Biochemist: The target is an S24/S26 family peptidase from Bacteroidales, possibly one domain of it: MAVREIPNNMFFTNVKHIIDSGNSVELRIKGTSMYPTLLNGKHKVVLIPYQKQYLQVGSIALFEYENKYILHRLKLVNGNQLVFQGDNLPSVREHVEEGNIVGIVEYIISPDGKITDCKKRRFFIKSKLWLPICQRYLWFIRKMKCFFIKAFAYKNQKGWNKE

The starting nanobody is: EVKLVESGGGLVQPGGSLRLSCAASGFTSSRNLMGWYRQTPGKQRDLVADILDDGSTRYGDSVKGRFTISRDNTKNTVYLQMNSLKPEDTAVYYCAAFPLSGDGPVYWGQGTQVTVSS

Here is the predicted structure of the unmutated complex.
Amino acid sequence: MAVREIPNNMFFTNVKHIIDSGNSVELRIKGTSMYPTLLNGKHKVVLIPYQKQYLQVGSIALFEYENKYILHRLKLVNGNQLVFQGDNLPSVREHVEEGNIVGIVEYIISPDGKITDCKKRRFFIKSKLWLPICQRYLWFIRKMKCFFIKAFAYKNQKGWNKE
Amino acid sequence: EVKLVESGGGLVQPGGSLRLSCAASGFTSSRNLMGWYRQTPGKQRDLVADILDDGSTRYGDSVKGRFTISRDNTKNTVYLQMNSLKPEDTAVYYCAAFPLSGDGPVYWGQGTQVTVSS
């Protein structure tokens, strides 16, 4: 049985070649930077060649940034700079030129097989309205987890020091 | 079961030629990028050449003008014609396939040895 093991750069240079040839490609999501929109190892996306009419604030795209390939959401356009950010990365942004766009996410395929069309108005409305609510909720949950972890560690340390 | 079988390797003198073949079976779709990578001991696999099912080709810089990749979609087979071989072309050559329509891995053959020596 042929078993795949491929360096990240080799994988994405293949993806770039396929898209630059005018073809679409389906990718399984790896990483957590687009949580909760895209779940690591579970969601898939269909990438298509860059088309200006499909890239707008709220679109998800694959781009080259600092010798890496990153799949994040377009948050704003500032002159000739496109500003991208992962849905799960509130403090990190990427400033990207149009020429660095590899491909645009046309479809999201959920683990249950549901397909989301990323060209439809409904997709952008959801990202504008529901995503910030989800992000706030996740921030709160993480803050509460961090609090309890620190409280548990302090309690254990204090018990040790008493002995 | 996806299977890639390479053939055509061997020993050849500098300036000589070899033709590698890779036959693919078990794919559910013909939409794929197929080609050849090569590896010398202690180094990463480097792209030699690949070809999409639509005929679009890509070559590594060190083999441009000397190697030609071609594809017979009816036999599901990819060929690498290697001309003007040099000792630095000595490596294990692996067939690889990258599906366009799946979440699939890159599929690899078991490799075929090409040795160019005087």
């Amino acid at each position: 049985m042929a078993v795949r093991e491929i360096p990240n750069n080799m994988f994405f240079t293949n993806v770039k070649h396929i898209i630059d040839s005018g073809n679409s490609v389906e990718l399984r999501i790896k990483g957590t930077s687009m949580y909760p929109t895209l779940l690591n190892g579970k969601h898939k996306v269909v990438l298509i060649p860059y088309q200006k009419q499909y890239l707008q604030v709220g679109s998800i795209a694959l781009f080259e940034y600092e010798n890496k390939y990153i799949l994040h959401r377009l948050k704003l356009v500032n002159g000739n700079q496109l500003v991208f950010q992962g849905d799960n990365l509130p403090s990190v942004r990427e400033h990207v030129e149009e020429g660095n766009i590899v491909g645009i996410v046309e479809y999201i395929i959920s683990p249950d097989g549901k397909i989301t069309d990323c060209k439809k108005r409904r997709f952008f409305i959801k990202s504008k309205l529901w995503l910030p609510i989800c992000q706030r909720y996740l921030w709160f949950i993480r803050k509460m987890k961090c609090f309890f972890i620190k409280a548990f560690a302090y309690k254990n340390q204090k018990g040790w020091n008493k002995e | 079961e996806v299977k890639l079988v390479e053939s055509g390797g061997g020993l050849v003198q500098p300036g000589g030629s070899l033709r590698l073949s890779c036959a693919a079976s078990g794919f559910t779709s013909s939409r794929n990028l197929m080609g050849w990578y090569r590896q010398t001991p202690g180094k990463q696999r480097d792209l030699v050449a690949d070809i999409l099912d639509d005929g679009s080709t890509r070559y590594g810089d060190s083999v441009k003008g000397r190697f030609t990749i071609s594809r017979d979609n009816t036999k599901n087979t990819v060929y690498l014609q290697m001309n003007s071989l040099k000792p630095e072309d000595t490596a294990v050559y692996y067939c690889a396939a990258f599906p366009l329509s799946g979440d699939g891995p890159v599929y690899w053959g078991q490799g075929t040895q090409v040795t160019v020596s005087s």

Structural biologist: All structures and binding outcomes here are computed predictions, not measurements.

Biochemist: Numbering each chain sequentially, what does the nanobody substitution F98L do?

Structural biologist: F98, in CDR3, rests against target F11, N14, V15 and I18. The variant greatly underperforms the starting design in silico, with no reliable binding pose. Leucine may cover this largely hydrophobic patch less well while adding nothing polar in return. The starting design remains our template.

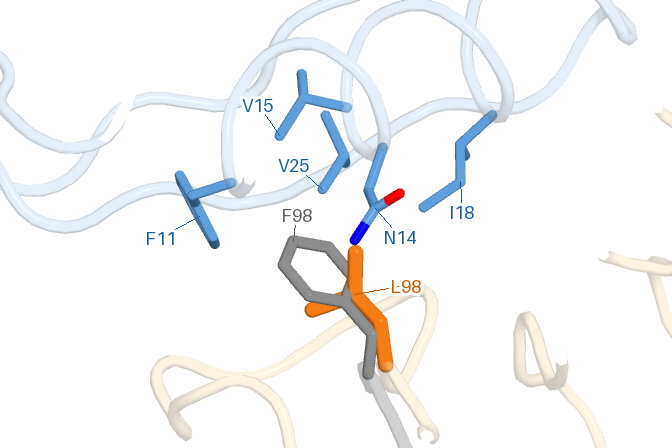
F98L is shown with the old side chain gray, the new one orange, and target residues including F11, N14 and I18 blue. In every panel, a dashed line is a polar contact in that particular model; the description keeps to bonds found in a majority of the models.

Biochemist: What about R31Y/R58S/L100V?

Structural biologist: R31 in CDR1 hydrogen-bonds to target N23. R58 in CDR2 bonds to the target's N14 and T13 backbone and lies against H17. L100 in CDR3 touches target I18 and pairs backbones with E26. This variant falls far below the template, with no dependable pose. Lost arginine hydrogen bonds could contribute, but no substitution is isolated.

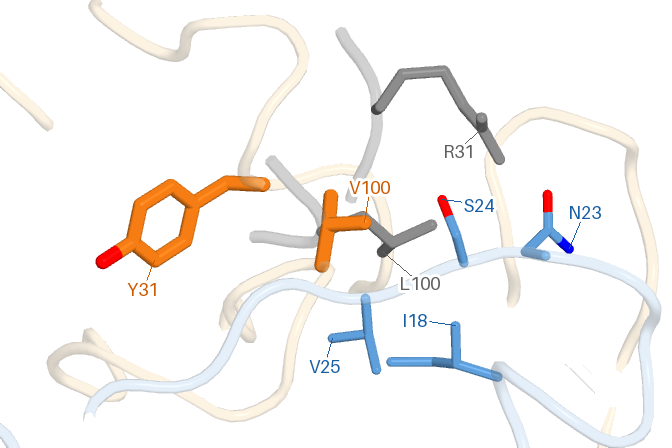
L100V and R31Y are overlaid on the template's pose near target I18 and N23.

Biochemist: And S56R?

Structural biologist: S56, in CDR2, only grazes target H17 and S21. Arginine underperforms in silico, and the nanobody's placement becomes uncertain. A long, charged side chain may be hard to accommodate here.

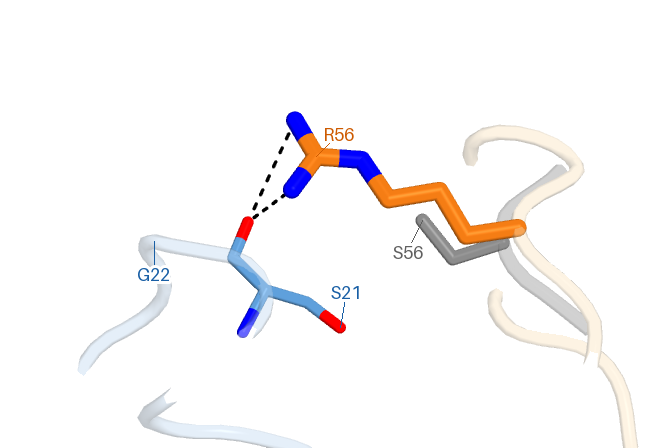
S56R appears beside target S21 and G22.

Biochemist: How does L33V/S56N/S101P fare?

Structural biologist: L33 in CDR1 sits against target N14, H17 and I18. S56 has those light contacts, and S101 in CDR3 brushes target E26. The variant underperforms badly, without a convincing pose. Shortening residue 33 or stiffening CDR3 with proline might be responsible.

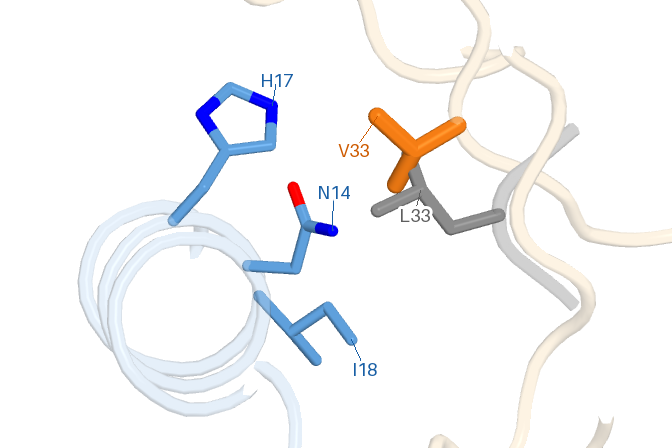
L33V is shown with target N14, H17 and I18.

Biochemist: What happens with L52T/F98T/L100F?

Structural biologist: All three original residues, including L52 in CDR2, touch target I18. The variant outperforms in silico and becomes the template. T52 skims target H17 and S21, while T98 keeps target F11 and N14 and adds a hydrogen bond to N14. F100 retains target I18 and the E26 backbone bond and also reaches N23. Target H17 gains a hydrogen bond from binder S56 but loses contact with binder L33. The new ring may complement the smaller threonines, though the credit belongs to the combination.

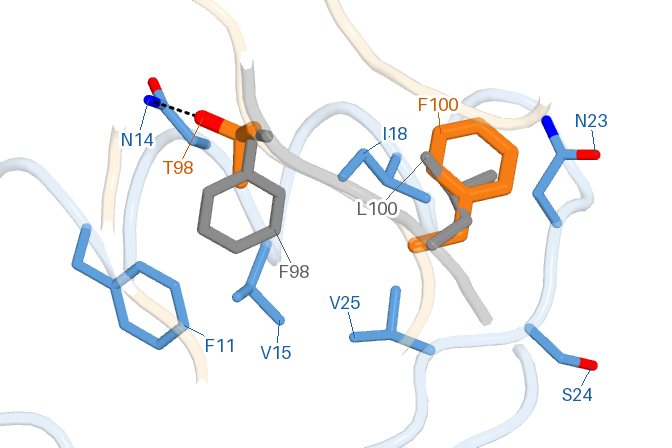
L100F and F98T are shown among target residues including F11, N14, I18 and N23.

Biochemist: What about D50S/F100W/G104W?

Structural biologist: D50 in CDR2 hydrogen-bonds to target H17, F100 lies against target I18 and N23, and G104 in CDR3 just reaches target F11. The computed result is far poorer, with no trustworthy pose. Two tryptophans could crowd the interface, and CDR3 may need glycine's flexibility.

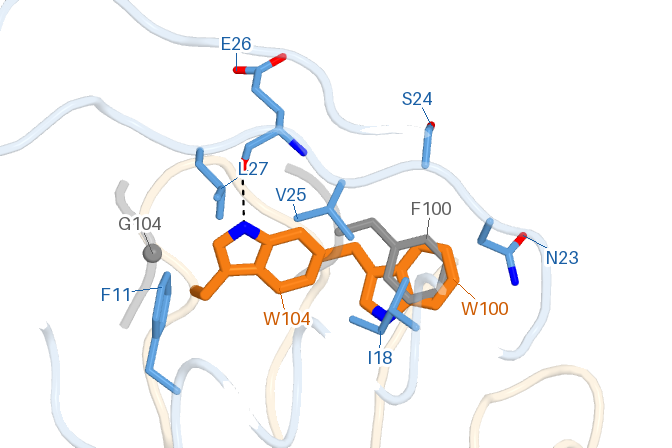
F100W and G104W appear with target F11, I18 and N23 through L27.

Biochemist: And T52S/D54N/F100M?

Structural biologist: T52 lightly touches target H17 and S21, while D54 in CDR2 hydrogen-bonds to target N23, which binder F100 also contacts. This underperforms by a wide margin, leaving the pose unresolved. Flexible methionine may be a poor replacement for a flat ring, though either CDR2 change could matter too.

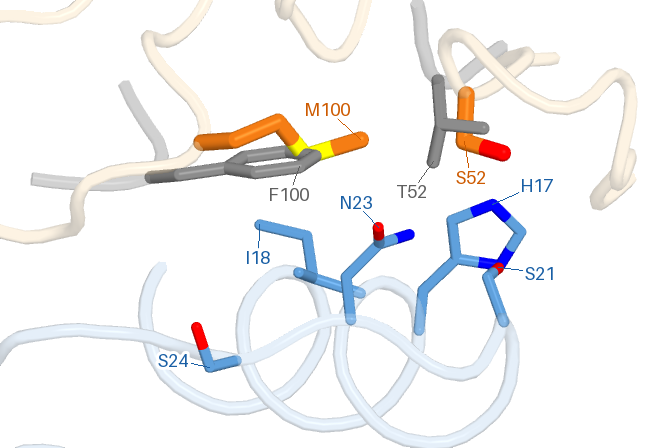
F100M and T52S are shown near target H17, I18, S21 and N23.

Biochemist: What does V106E do?

Structural biologist: V106, in CDR3, leans on target I6. The variant underperforms in silico. Glutamate keeps that contact and hydrogen-bonds to target N14, but binder T98 loses its packing against target F11. The extra bond may not repay the cost of placing a charge near hydrophobic residues.

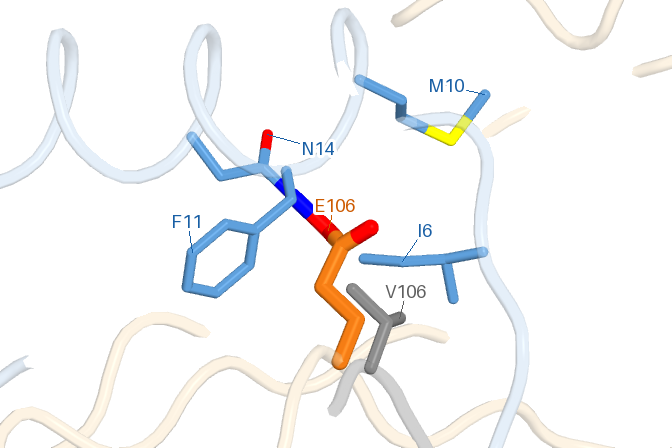
V106E is shown with target I6, M10, F11 and N14.

Biochemist: And L33F?

Structural biologist: In this template, L33 meets N14 and I18 on the target helix. Phenylalanine underperforms severely, and no clear pose emerges. The ring is probably too bulky for that space.

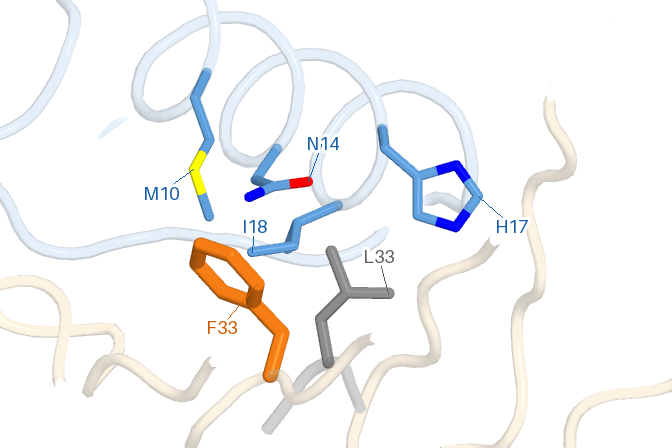
L33F appears beside target M10, N14, H17 and I18.

Biochemist: How about L33T/T57S/P105W?

Structural biologist: Besides L33's helix contacts, T57 in CDR2 grazes target H17 and P105 in CDR3 grazes target R4. The variant underperforms the template. T33 keeps only target I18, S57 still brushes target H17, and W105 meets target E5. Binder S56 now bonds to target H17 through backbone, and binder V106 shifts from target I6 to F11. Thinner packing at position 33 may outweigh the additions.

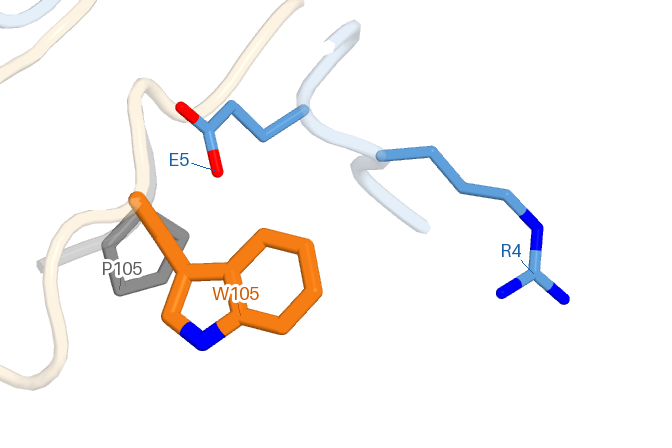
P105W is shown near target R4 and E5.

Biochemist: What happens with R31P/F100N/D103I?

Structural biologist: R31 and F100 both engage target N23, F100 also covers target I18, and D103 in CDR3 forms a salt bridge with target R28. In silico, the variant does much worse and cannot be placed reliably. Removing a hydrogen-bond donor, a ring and a charge pair together plausibly costs too much.

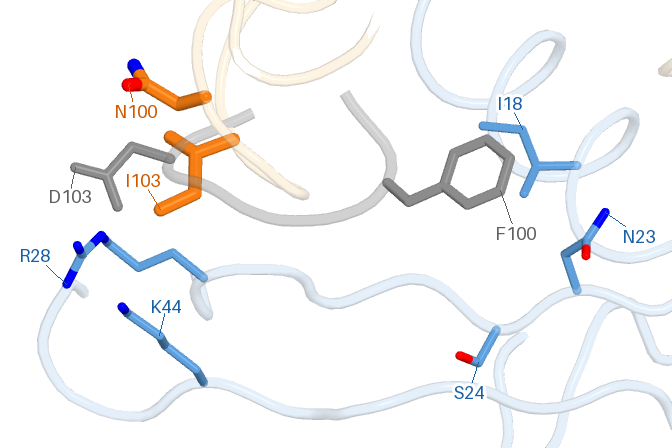
D103I and F100N appear with target residues including I18, N23 and R28.

Biochemist: And R58T alone?

Structural biologist: R58 hydrogen-bonds to the target's T13 backbone and N14 and rests on its H17. Threonine heavily underperforms, with no settled pose. It is probably too short to span those residues, which also fits the earlier variant containing serine here.

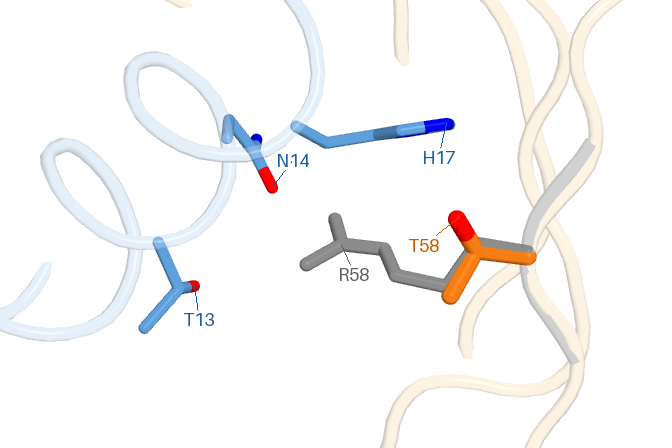
R58T is overlaid on the template's pose beside target T13, N14 and H17.

Biochemist: What about S56V?

Structural biologist: S56 currently hydrogen-bonds to target H17. Valine outperforms it in silico and is carried forward. V56 packs against target S21, binder L33 regains target H17, binder V106 meets target F11, and binder G102 pairs backbones with target E26. The bonds from binder D50 to target H17 and from binder R58 to target T13 disappear. A compact, nonpolar side chain may seat against the helix better than serine or arginine.

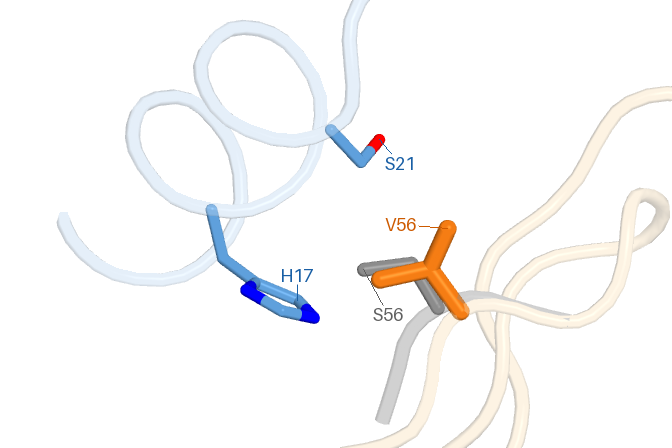
S56V is shown beside target H17 and S21.

Biochemist: And P105E?

Structural biologist: P105 now has no consistent target contact. The variant outperforms in silico and becomes the template. E105 only brushes target F11, so contacts do not explain the gain. Removing proline's constraint on the loop is one possibility.

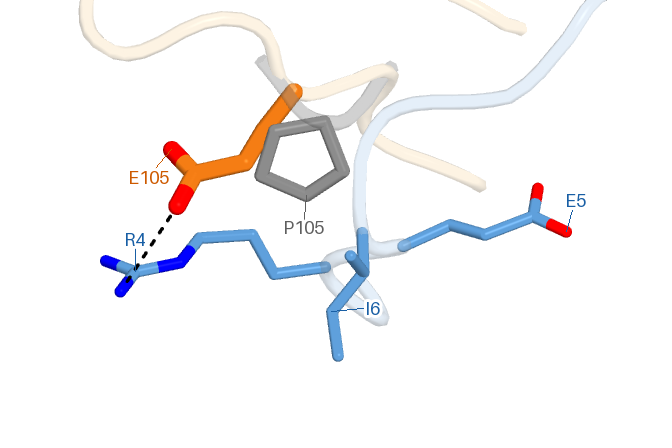
P105E appears with target R4, E5 and I6.

Biochemist: What does E105Y do?

Structural biologist: E105 has just that glancing contact with target F11. Tyrosine performs about equally in silico, so glutamate stays. Y105 lies against target E5, I6 and P7 without evident benefit, suggesting that the negative charge is not essential.

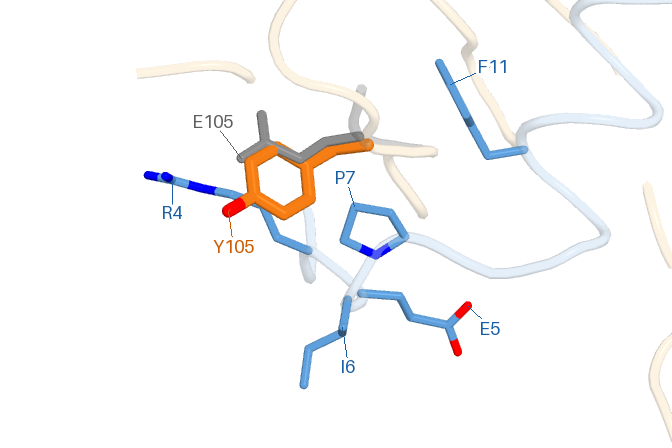
E105Y is shown with target R4 through P7 and F11.

Biochemist: How does T98F/F100L/E105P fare?

Structural biologist: This restores the starting CDR3, replacing T98 at target F11 and N14, F100 at target I18 and N23, and the lightly engaged E105. It underperforms sharply, with no credible pose. The original loop may depend on the original CDR2, particularly L52, though these reversions cannot be separated.

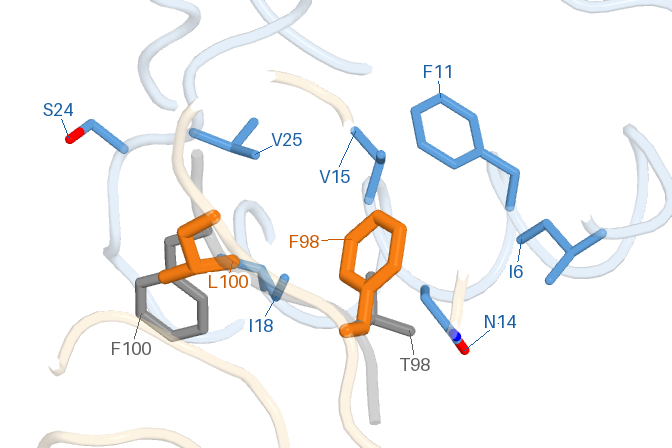
T98F and F100L appear among target residues including F11, N14 and I18.

Biochemist: And T52N/G102P/V106I?

Structural biologist: T52 skims target H17, S21 and N23, G102 lightly touches the target strand from E26 to R28, and V106 contacts target F11. The variant greatly underperforms in silico, and its placement is uncertain. Proline lacks a backbone NH and might disrupt pairing with that strand, while the other, larger side chains could crowd their neighbours.

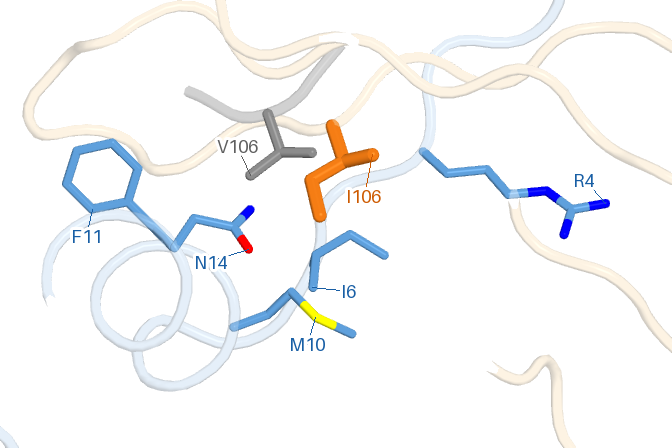
V106I is shown with target residues including I6, M10 and F11.

Biochemist: Which design is best overall?

Structural biologist: The one carrying L52T/S56V/F98T/L100F/P105E far outperforms the start in silico and has a confidently predicted interface. Its sequence is: EVKLVESGGGLVQPGGSLRLSCAASGFTSSRNLMGWYRQTPGKQRDLVADITDDGVTRYGDSVKGRFTISRDNTKNTVYLQMNSLKPEDTAVYYCAATPFSGDGEVYWGQGTQVTVSS

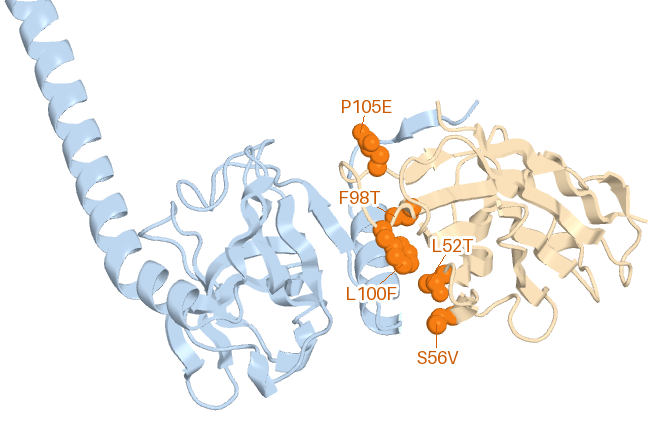
The final complex shows the target in pale blue and the nanobody in pale orange, with side chains that differ from the start as orange spheres.

Biochemist: What does this target want from a binder?

Structural biologist: The predictions favor gripping both its helical face and the neighbouring strand. On the helix, they favor medium-sized, hydrophobic L33 against target N14, H17 and I18, long R58 reaching target N14 and H17, and compact V56 against target S21. Small, polar T98 at target F11 and N14 and aromatic F100 at target I18 and N23 are favored as a set with T52. Binder V106 supplies nonpolar contact with target F11, while framework Y37 and W108, never varied, cover target M10.

Along the strand, the modelled interface uses hydrogen bonds from binder S101 and the F100 backbone to target E26, plus acidic D103 opposite target R28. Binder R31 and D54 hydrogen-bond to target N23 in the connecting loop. Their individual importance is untested.

Position 105 does better with glutamate than proline, and tyrosine serves about as well. The predictions disfavor a ring at 33, arginine at 56, a short side chain at 58, leucine at 98 in the starting design, and glutamate at 106. Extra contacts alone do not guarantee better predicted binding.